# A nanobody against a helix, loop and strand of a UPF0102 protein

A loop histidine lay between a leucine-rich helix and a short strand at the binding site on UPF0102 protein E6G48_01205, from Actinomycetota. The binder was a 112-residue nanobody. All structures and binding outcomes were estimated computationally, and none was measured.

Target sequence: MSEARQRLGRAAEALVADSLERRGMRIVARNARTSAVRGEIDLIALDGRALVFVEVKALRAGSVSGPERPAIAVGHRKRQRLRLLALAWLRDHDGSLPPHGALRFDVVGLRLDPGGRAIEWEHLREAC

Starting nanobody: EVQLVESGGGLVQAGGSLRLSCVASGIGVIFEYAAWYRQPPGNERDWVATIFPRSTNYADSVKGRFTVSRDNAKNTLYLQMNSLEPEDTATYYCWDYIRAIWGQGTLVTVSS

Predicted starting complex, target first:
Amino acid sequence: MSEARQRLGRAAEALVADSLERRGMRIVARNARTSAVRGEIDLIALDGRALVFVEVKALRAGSVSGPERPAIAVGHRKRQRLRLLALAWLRDHDGSLPPHGALRFDVVGLRLDPGGRAIEWEHLREAC
Amino acid sequence: EVQLVESGGGLVQAGGSLRLSCVASGIGVIFEYAAWYRQPPGNERDWVATIFPRSTNYADSVKGRFTVSRDNAKNTLYLQMNSLEPEDTATYYCWDYIRAIWGQGTLVTVSS
Repeated sequence: MSEARQRLGRAAEALVADSLERRGMRIVARNARTSAVRGEIDLIALDGRALVFVEVKALRAGSVSGPERPAIAVGHRKRQRLRLLALAWLRDHDGSLPPHGALRFDVVGLRLDPGGRAIEWEHLREAC
Repeated sequence: EVQLVESGGGLVQAGGSLRLSCVASGIGVIFEYAAWYRQPPGNERDWVATIFPRSTNYADSVKGRFTVSRDNAKNTLYLQMNSLEPEDTATYYCWDYIRAIWGQGTLVTVSS
């Protein structure tokens, strides 16, 4: 049960990372942990001079529960948590951060078919 | 509910100085990760400066002329702007990364 959800999440994160790179962003970290806050940041990337913290949400095709759109499953509480994790990560990496000027918080939601293909894809820039 | 209110904008001659303030309303509000942005007339909003707990960063176009700072006792973020140039004309906004909120903006006009 939870293994299948973990595989879904990892597959989605890989698809998102590939997509971001094709769009010219550079992946800085994946599944990044922090010392002060429990949890992980799915992806951290540079988009020009913006340091972008990305939450990835994936749902299975044919799911009868949960929201119609995967991206809206990342509610206010989860977006607040992403900001707290990002803050902790920045504190852990103070002095070793890549060149950047601005911070950005994005959500990418997707729905995957049984073959692992994205049949829905939504990227909400500055979603948090 | 937290609101950010910028002030200190106005008309100034080239070579002049202005200090912008951004006051956060609300109980226990502290600027920890914050920034100034500006939107020149007819253009997109551009990053100006960022202040983190232990560092500050500036856009190349303002480095050496602008200084971001904060006063935690007053819940206020500042932008000191010196040696102003006509291309600095813009509406200036403060931004709170933690709360994901913008201020209303304050207009700075630099005349030659």

Numbering runs sequentially along each chain, without an antibody scheme. Initially, the binder's CDR1 faced target Leu87, Leu90 and Arg91, CDR2 reached target Asp94 and the His100 loop, and CDR3 met target Arg83, Leu87 and Leu103. Each candidate was made from the best design so far, and only improvements were carried forward.

## CDR1 and CDR2 along the helix and loop

The substitutions E32F and F52R were predicted to weaken the complex. Binder Glu32 had formed a salt bridge with target Arg91, and binder Phe52 had rested against target His100 and Leu103. The candidate could not be placed reliably, and neither substitution could be blamed alone.

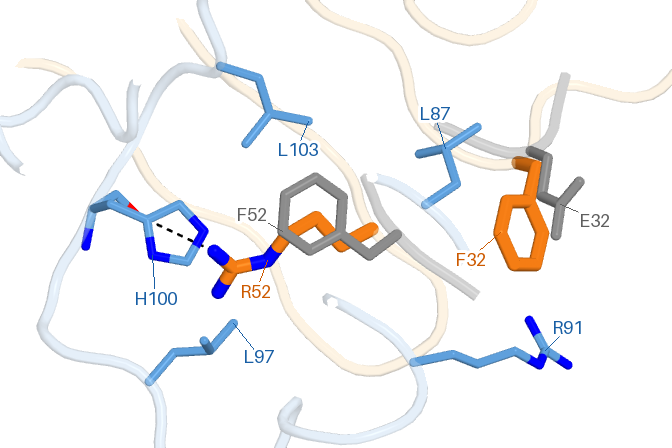
E32F and F52R, with old side chains gray, new ones orange, and target residues including Arg91, His100 and Leu103 blue. Here and below, any dashes link polar atoms that lie close in one sampled model; the text goes by what most predictions agree on, which may be fewer bonds.

Modelling placed S55R about level with the best design so far. The serine had grazed target Asp94, while the arginine grazed target Leu97 and His100, exchanging one marginal contact for others.

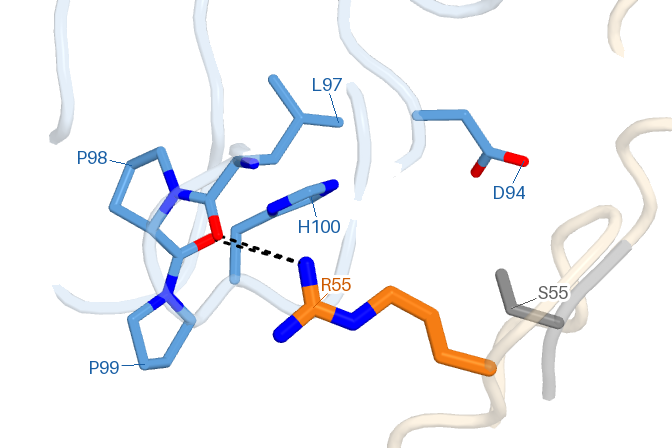
S55R beside target Asp94, Leu97 and His100.

Together, Y33N and I98M made the predicted interaction neither stronger nor weaker. Binder Asn33 kept target Leu87 but lost Leu90, while binder Met98 retained the isoleucine's contacts and added target Leu84. The gain may have offset the loss.

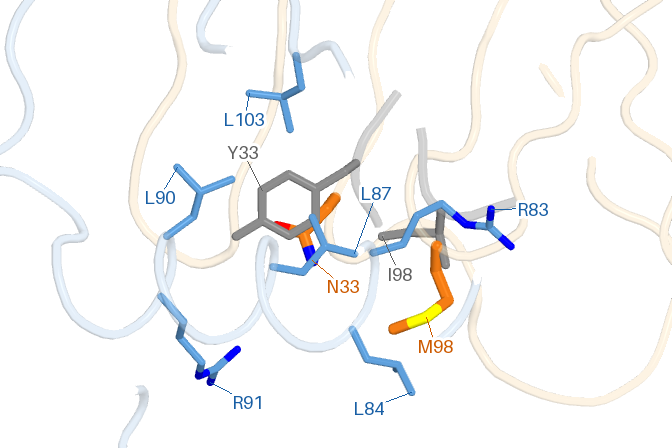
Y33N and I98M with target Arg83, Leu84, Leu87 and Leu90.

With T50N in place, the binder was predicted to match the best design so far. Both small polar side chains formed a hydrogen bond to the backbone of target Gly101, which probably explained the tolerance.

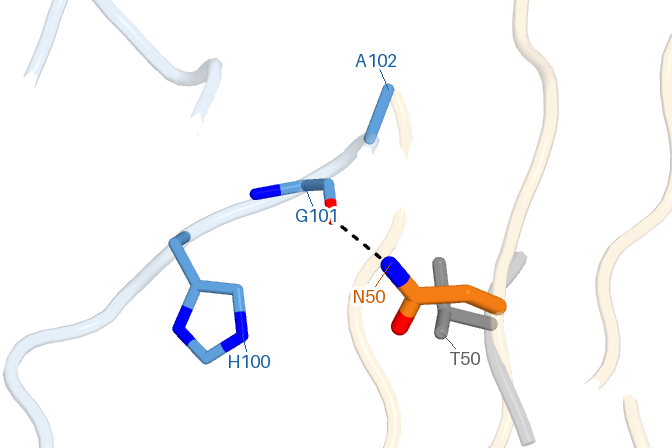
T50N beside target His100, Gly101 and Ala102.

Y33W with R54A seemed to hurt predicted binding, and no dependable pose emerged. Binder Tyr33 had lain against target Leu87 and Leu90, and binder Arg54 had paired with target Asp94. Either the larger ring or the missing charge could have been responsible.

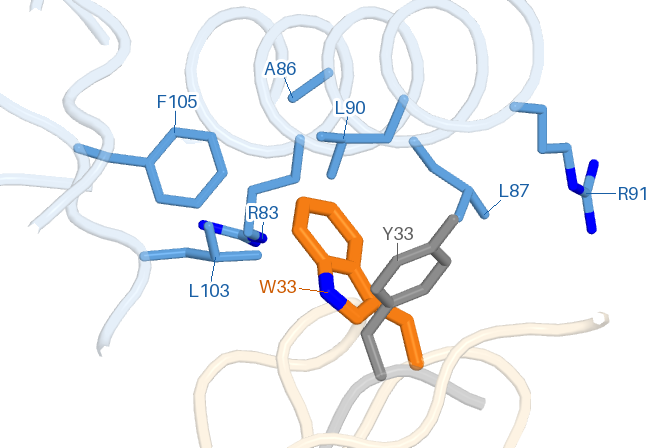
Y33W among target Leu87, Leu90 and Leu103.

## The strand and the CDR2 rim

N57R and Y97F were expected to strengthen the complex, and both were carried forward. Lacking the tyrosine hydroxyl, binder Phe97 gave up a hydrogen bond to the backbone of target Leu103 but still packed against that residue and added Ala86. Binder Arg57 brushed target Pro98 through Gly101, where asparagine had reached only His100, and binder Ser55 gained a hydrogen bond to target Asp94. The benefit could not be assigned to either substitution alone.

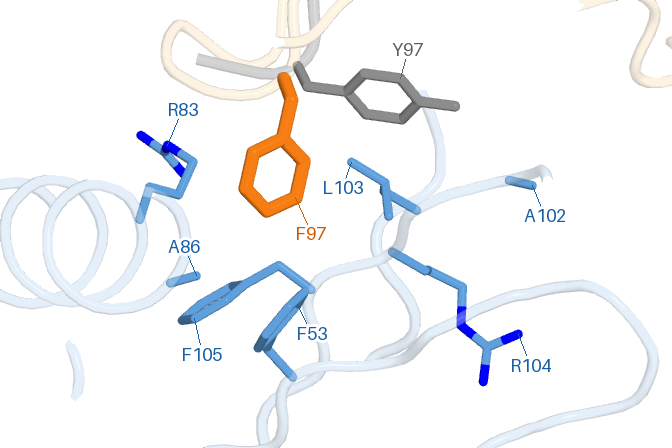
Y97F among target Ala86, Leu103 and Phe105.

The calculations put R54Y with R57Q far below the best design so far, without a reliable pose. Two positive charges were removed, including binder Arg54's salt bridge to target Asp94 and binder Arg57 beside the loop. Both candidates replacing Arg54 had now fared poorly, although neither isolated it.

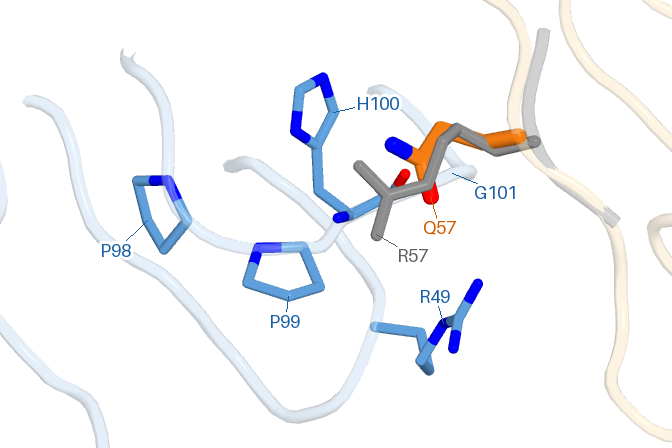
R57Q beside target Pro98, Pro99, His100 and Gly101.

Relative to the best design so far, P53R made the predicted interaction stronger, and it was kept. Proline had scarcely reached target Asp94, whereas arginine formed a salt bridge with it and lay against target Arg91 despite their like charges. Binder Tyr33 gained a hydrogen bond to target His100, and binder Phe52 met target Arg91 and Asp94. These gains apparently outweighed the loss of Tyr33's contact with target Leu87 and of binder Ser55's hydrogen bond.

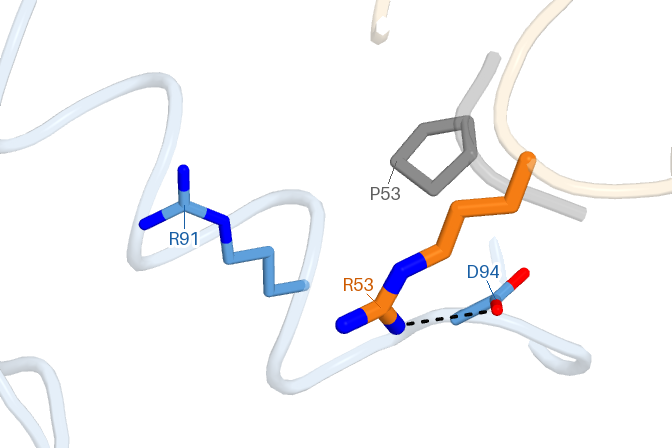
P53R beside target Arg91 and Asp94.

## Around target Leu90, Arg91 and Asp94

With Y33Q in place, the binder was predicted to fall far short of the best design so far and had no trustworthy pose. The tyrosine had packed against target Leu90 and Leu103 while hydrogen bonding to His100. Glutamine can form hydrogen bonds too, but was probably a poor replacement for a ring against leucines.

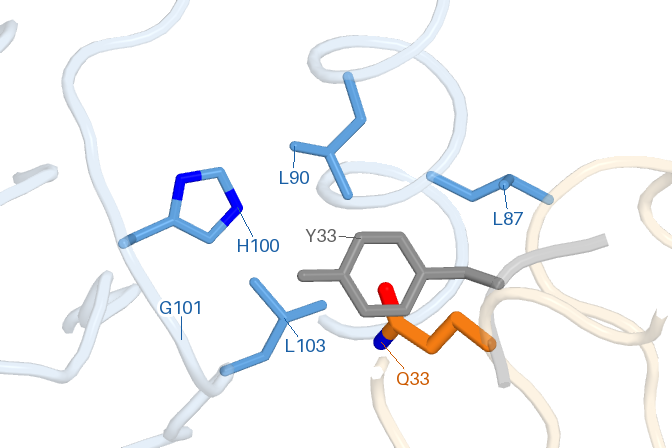
Y33Q among target Leu90, His100 and Leu103.

T50Y with R53F appeared to impair computed binding. Binder Tyr50 touched target Gly101 without threonine's hydrogen bond, and binder Phe53 touched target Asp94 without arginine's salt bridge. Binder Ser55 regained its hydrogen bond, but Tyr33 lost its own, so the loss of polar contacts was a plausible cause.

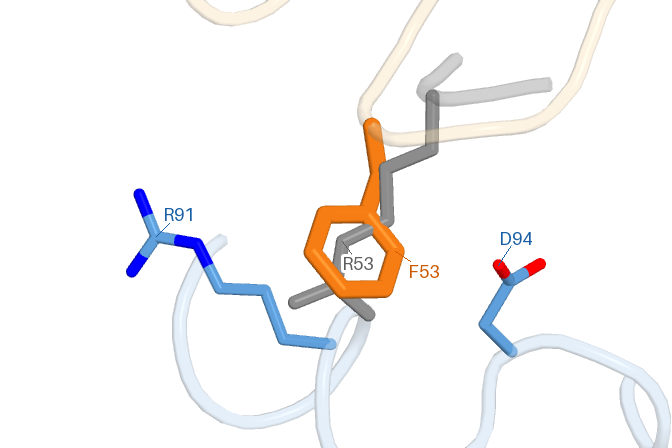
R53F beside target Arg91 and Asp94.

E32D and R53I were expected to weaken the complex. Binder Asp32 preserved the glutamate's contacts with target Leu87 and Arg91. Binder Ile53 still met target Asp94 but could not pair with its charge and no longer reached Arg91, making it the likelier, though unproven, cause.

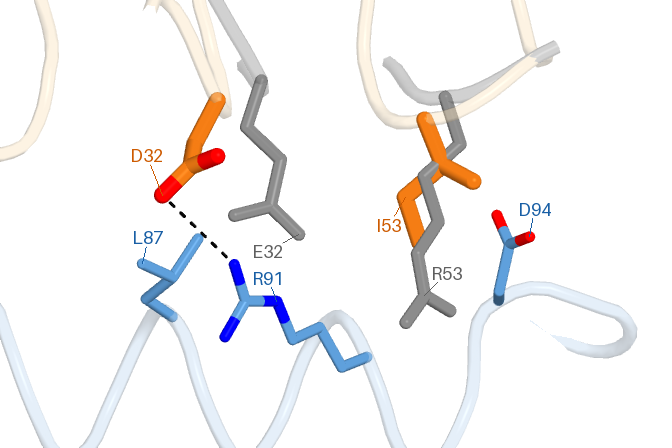
E32D and R53I with target Leu87, Arg91 and Asp94.

Modelling placed Y33F with R53F roughly level with the best design so far. Binder Phe33 lost the bond to target His100 but added Leu87 and Phe105, while binder Phe53 traded the salt bridge for packing along the helix from target Leu87 to Asp94. Binder Arg54 took up that salt bridge, and binder Trp47 and Thr50 lost their bonds to target Gly101. Gains on the helix seemed to balance losses on the loop.

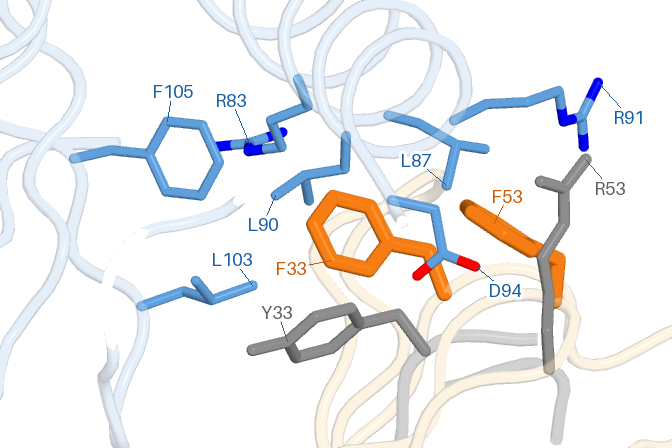
Y33F and R53F with target Leu87, Leu90, Asp94 and Phe105.

On its own, E32I made the predicted interaction weaker. Isoleucine lost the salt bridge to target Arg91 and only skimmed Leu87, while binder Tyr33 and Phe52 also shed contacts. In this design the glutamate may have steadied its neighbours, and new CDR3 contacts with target Arg83 did not compensate.

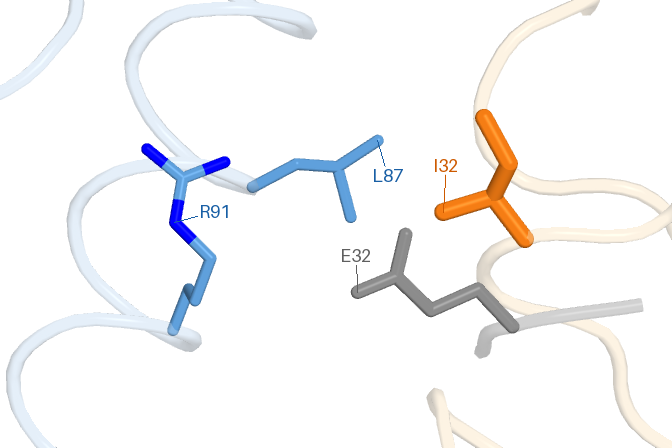
E32I beside target Leu87 and Arg91.

## The His100 loop and the surface between helix and strand

With R57H and F97M in place, the binder roughly matched the best design so far in predicted binding. Where arginine had leaned on target His100, binder His57 bonded to its backbone and touched Gly101. Binder Met97 kept target Ala86, Leu87 and Leu103 and exchanged Phe105 for Leu90, suggesting that a flexible hydrophobic chain could stand in for the ring.

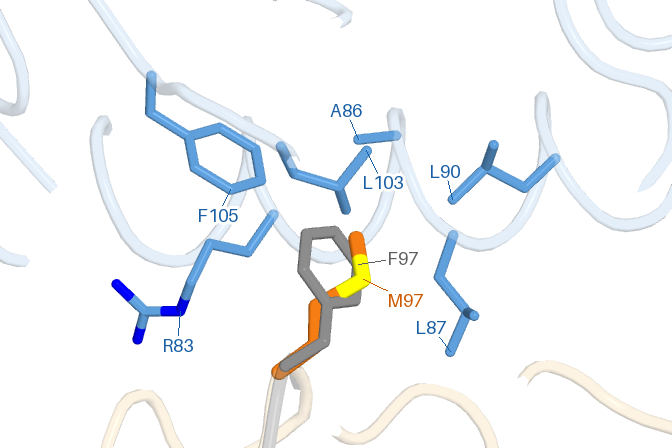
F97M among target Ala86, Leu87, Leu90, Leu103 and Phe105.

Y33F with T50R seemed to hurt modelled binding. Binder Phe33 kept target Leu90 and Leu103 but lost the His100 hydrogen bond. Binder Arg50 bonded to target His100 instead of the Gly101 backbone, and binder Arg57 lost its packing there, perhaps because the longer side chain crowded the loop.

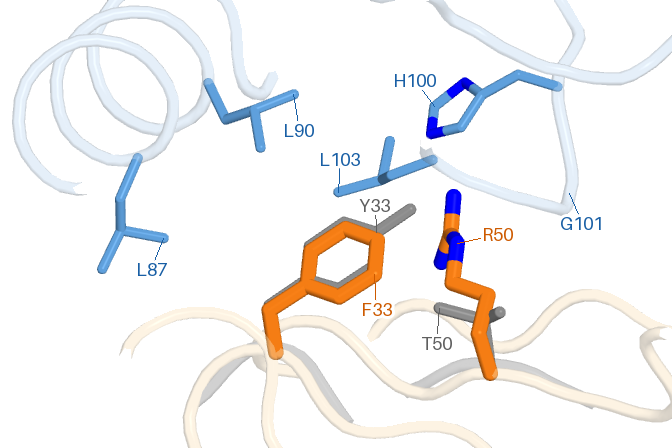
Y33F and T50R with target Leu90, His100, Gly101 and Leu103.

Y33D and T50S were expected to weaken the complex greatly, and the candidate could not be positioned with confidence. Serine could in principle have kept threonine's bond to target Gly101. A charge replacing the ring beside target Leu90 and Leu103 seemed more costly, although the effects were not separated.

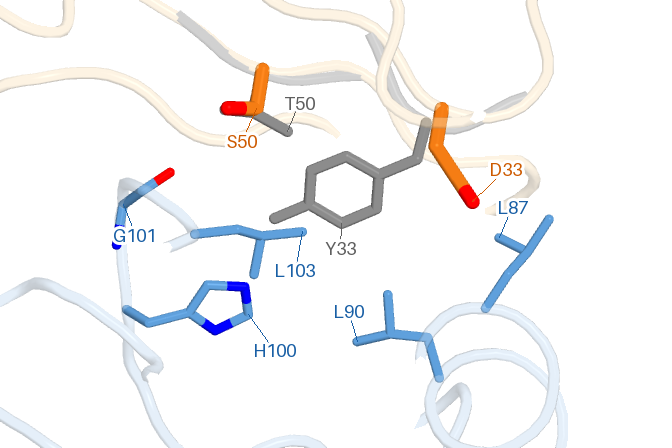
Y33D and T50S laid onto the earlier design's pose, with target Leu90, His100, Gly101 and Leu103.

The calculations placed Y33W with I98V far below the best design so far, again without a dependable pose. Binder Ile98 had contacted target Arg83, Leu84 and Leu87, and valine offered less surface. Tryptophan may also have fitted poorly in the tyrosine's place beside target Leu90 and Leu103, but it was never tested alone.

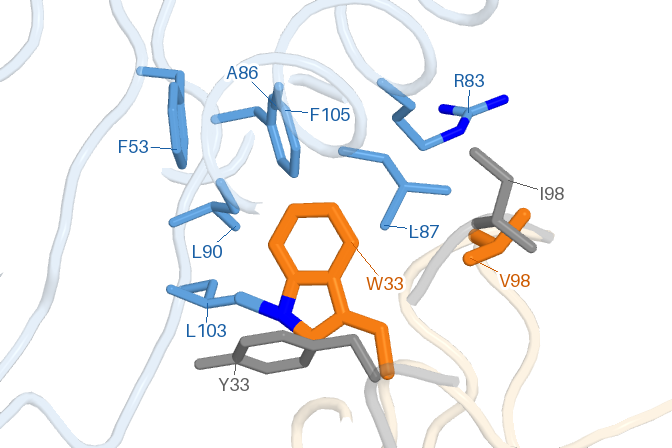
Y33W and I98V with target Arg83, Leu87, Leu90 and Leu103.

Relative to the best design so far, E32R with F97W made the predicted interaction far stronger, and both were kept. Binder Trp97 retained target Leu87, Leu103 and Phe105, lost Ala86, and added target Phe53, Arg83, Arg104 and Cys128. Its backbone bonded to target Arg83, and its side chain, which has a donor that phenylalanine lacks, bonded to that residue's backbone. Binder Tyr37 also reached target Cys128. Meanwhile, binder Arg32 lost the salt bridge to target Arg91 and only grazed Leu84 and Leu87, and binder Tyr33 and Trp47 lost their hydrogen bonds to the loop. The contacts pointed to tryptophan as the main contributor, but no candidate isolated it.

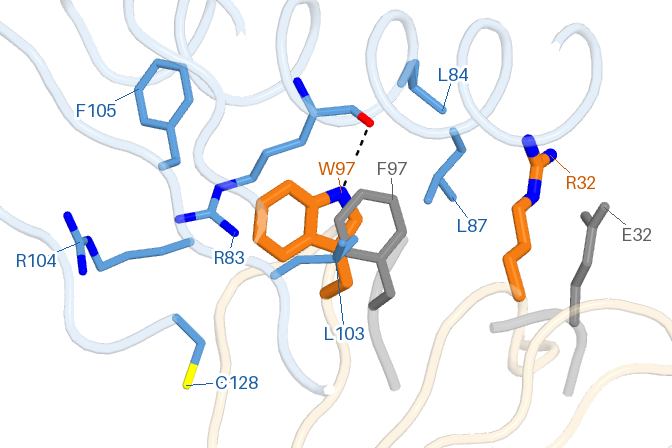
E32R and F97W with target Arg83, Leu87, Leu103, Phe105 and Cys128.

## The whole interface

That candidate was the best overall and was predicted to bind far better than the start, from which it differed by E32R, P53R, N57R and Y97W.

Final nanobody: EVQLVESGGGLVQAGGSLRLSCVASGIGVIFRYAAWYRQPPGNERDWVATIFRRSTRYADSVKGRFTVSRDNAKNTLYLQMNSLEPEDTATYYCWDWIRAIWGQGTLVTVSS

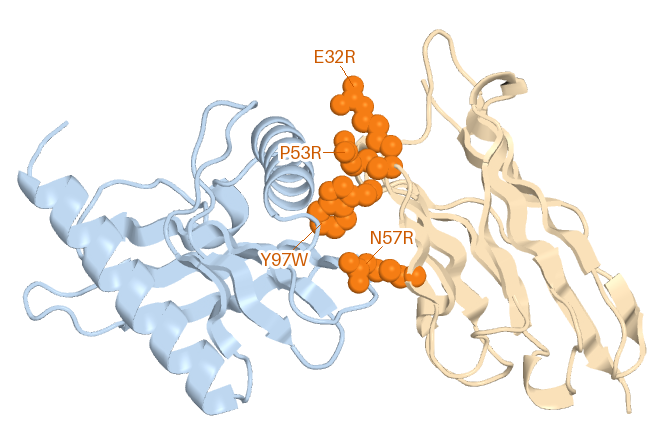
The final complex, with the target pale blue, the binder pale orange and side chains that differ from the start as orange spheres.

The predictions favored a large aromatic side chain with a hydrogen bond donor at binder position 97, spanning the target's helix and strand. Around it, binder Tyr33, Phe52 and Ile98 covered the helix leucines, while binder Tyr37, Trp95 and Trp102 gathered at target Cys128. At the rim, they favored arginine at binder position 53, although its salt bridge to target Asp94 was absent from the final model. Facing the loop, arginine or histidine suited binder position 57, and a small polar residue suited position 50.

Candidates fared worse with glutamine, aspartate or tryptophan at binder position 33, with bulky residues at 50, or without Arg54, although among these only Y33Q was tested alone. Asparagine and phenylalanine at 33 were tolerated in particular pairings. Giving up the acid at binder position 32 was favored only alongside Trp97, which suggested that broad packing between helix and strand could outweigh a salt bridge at the edge.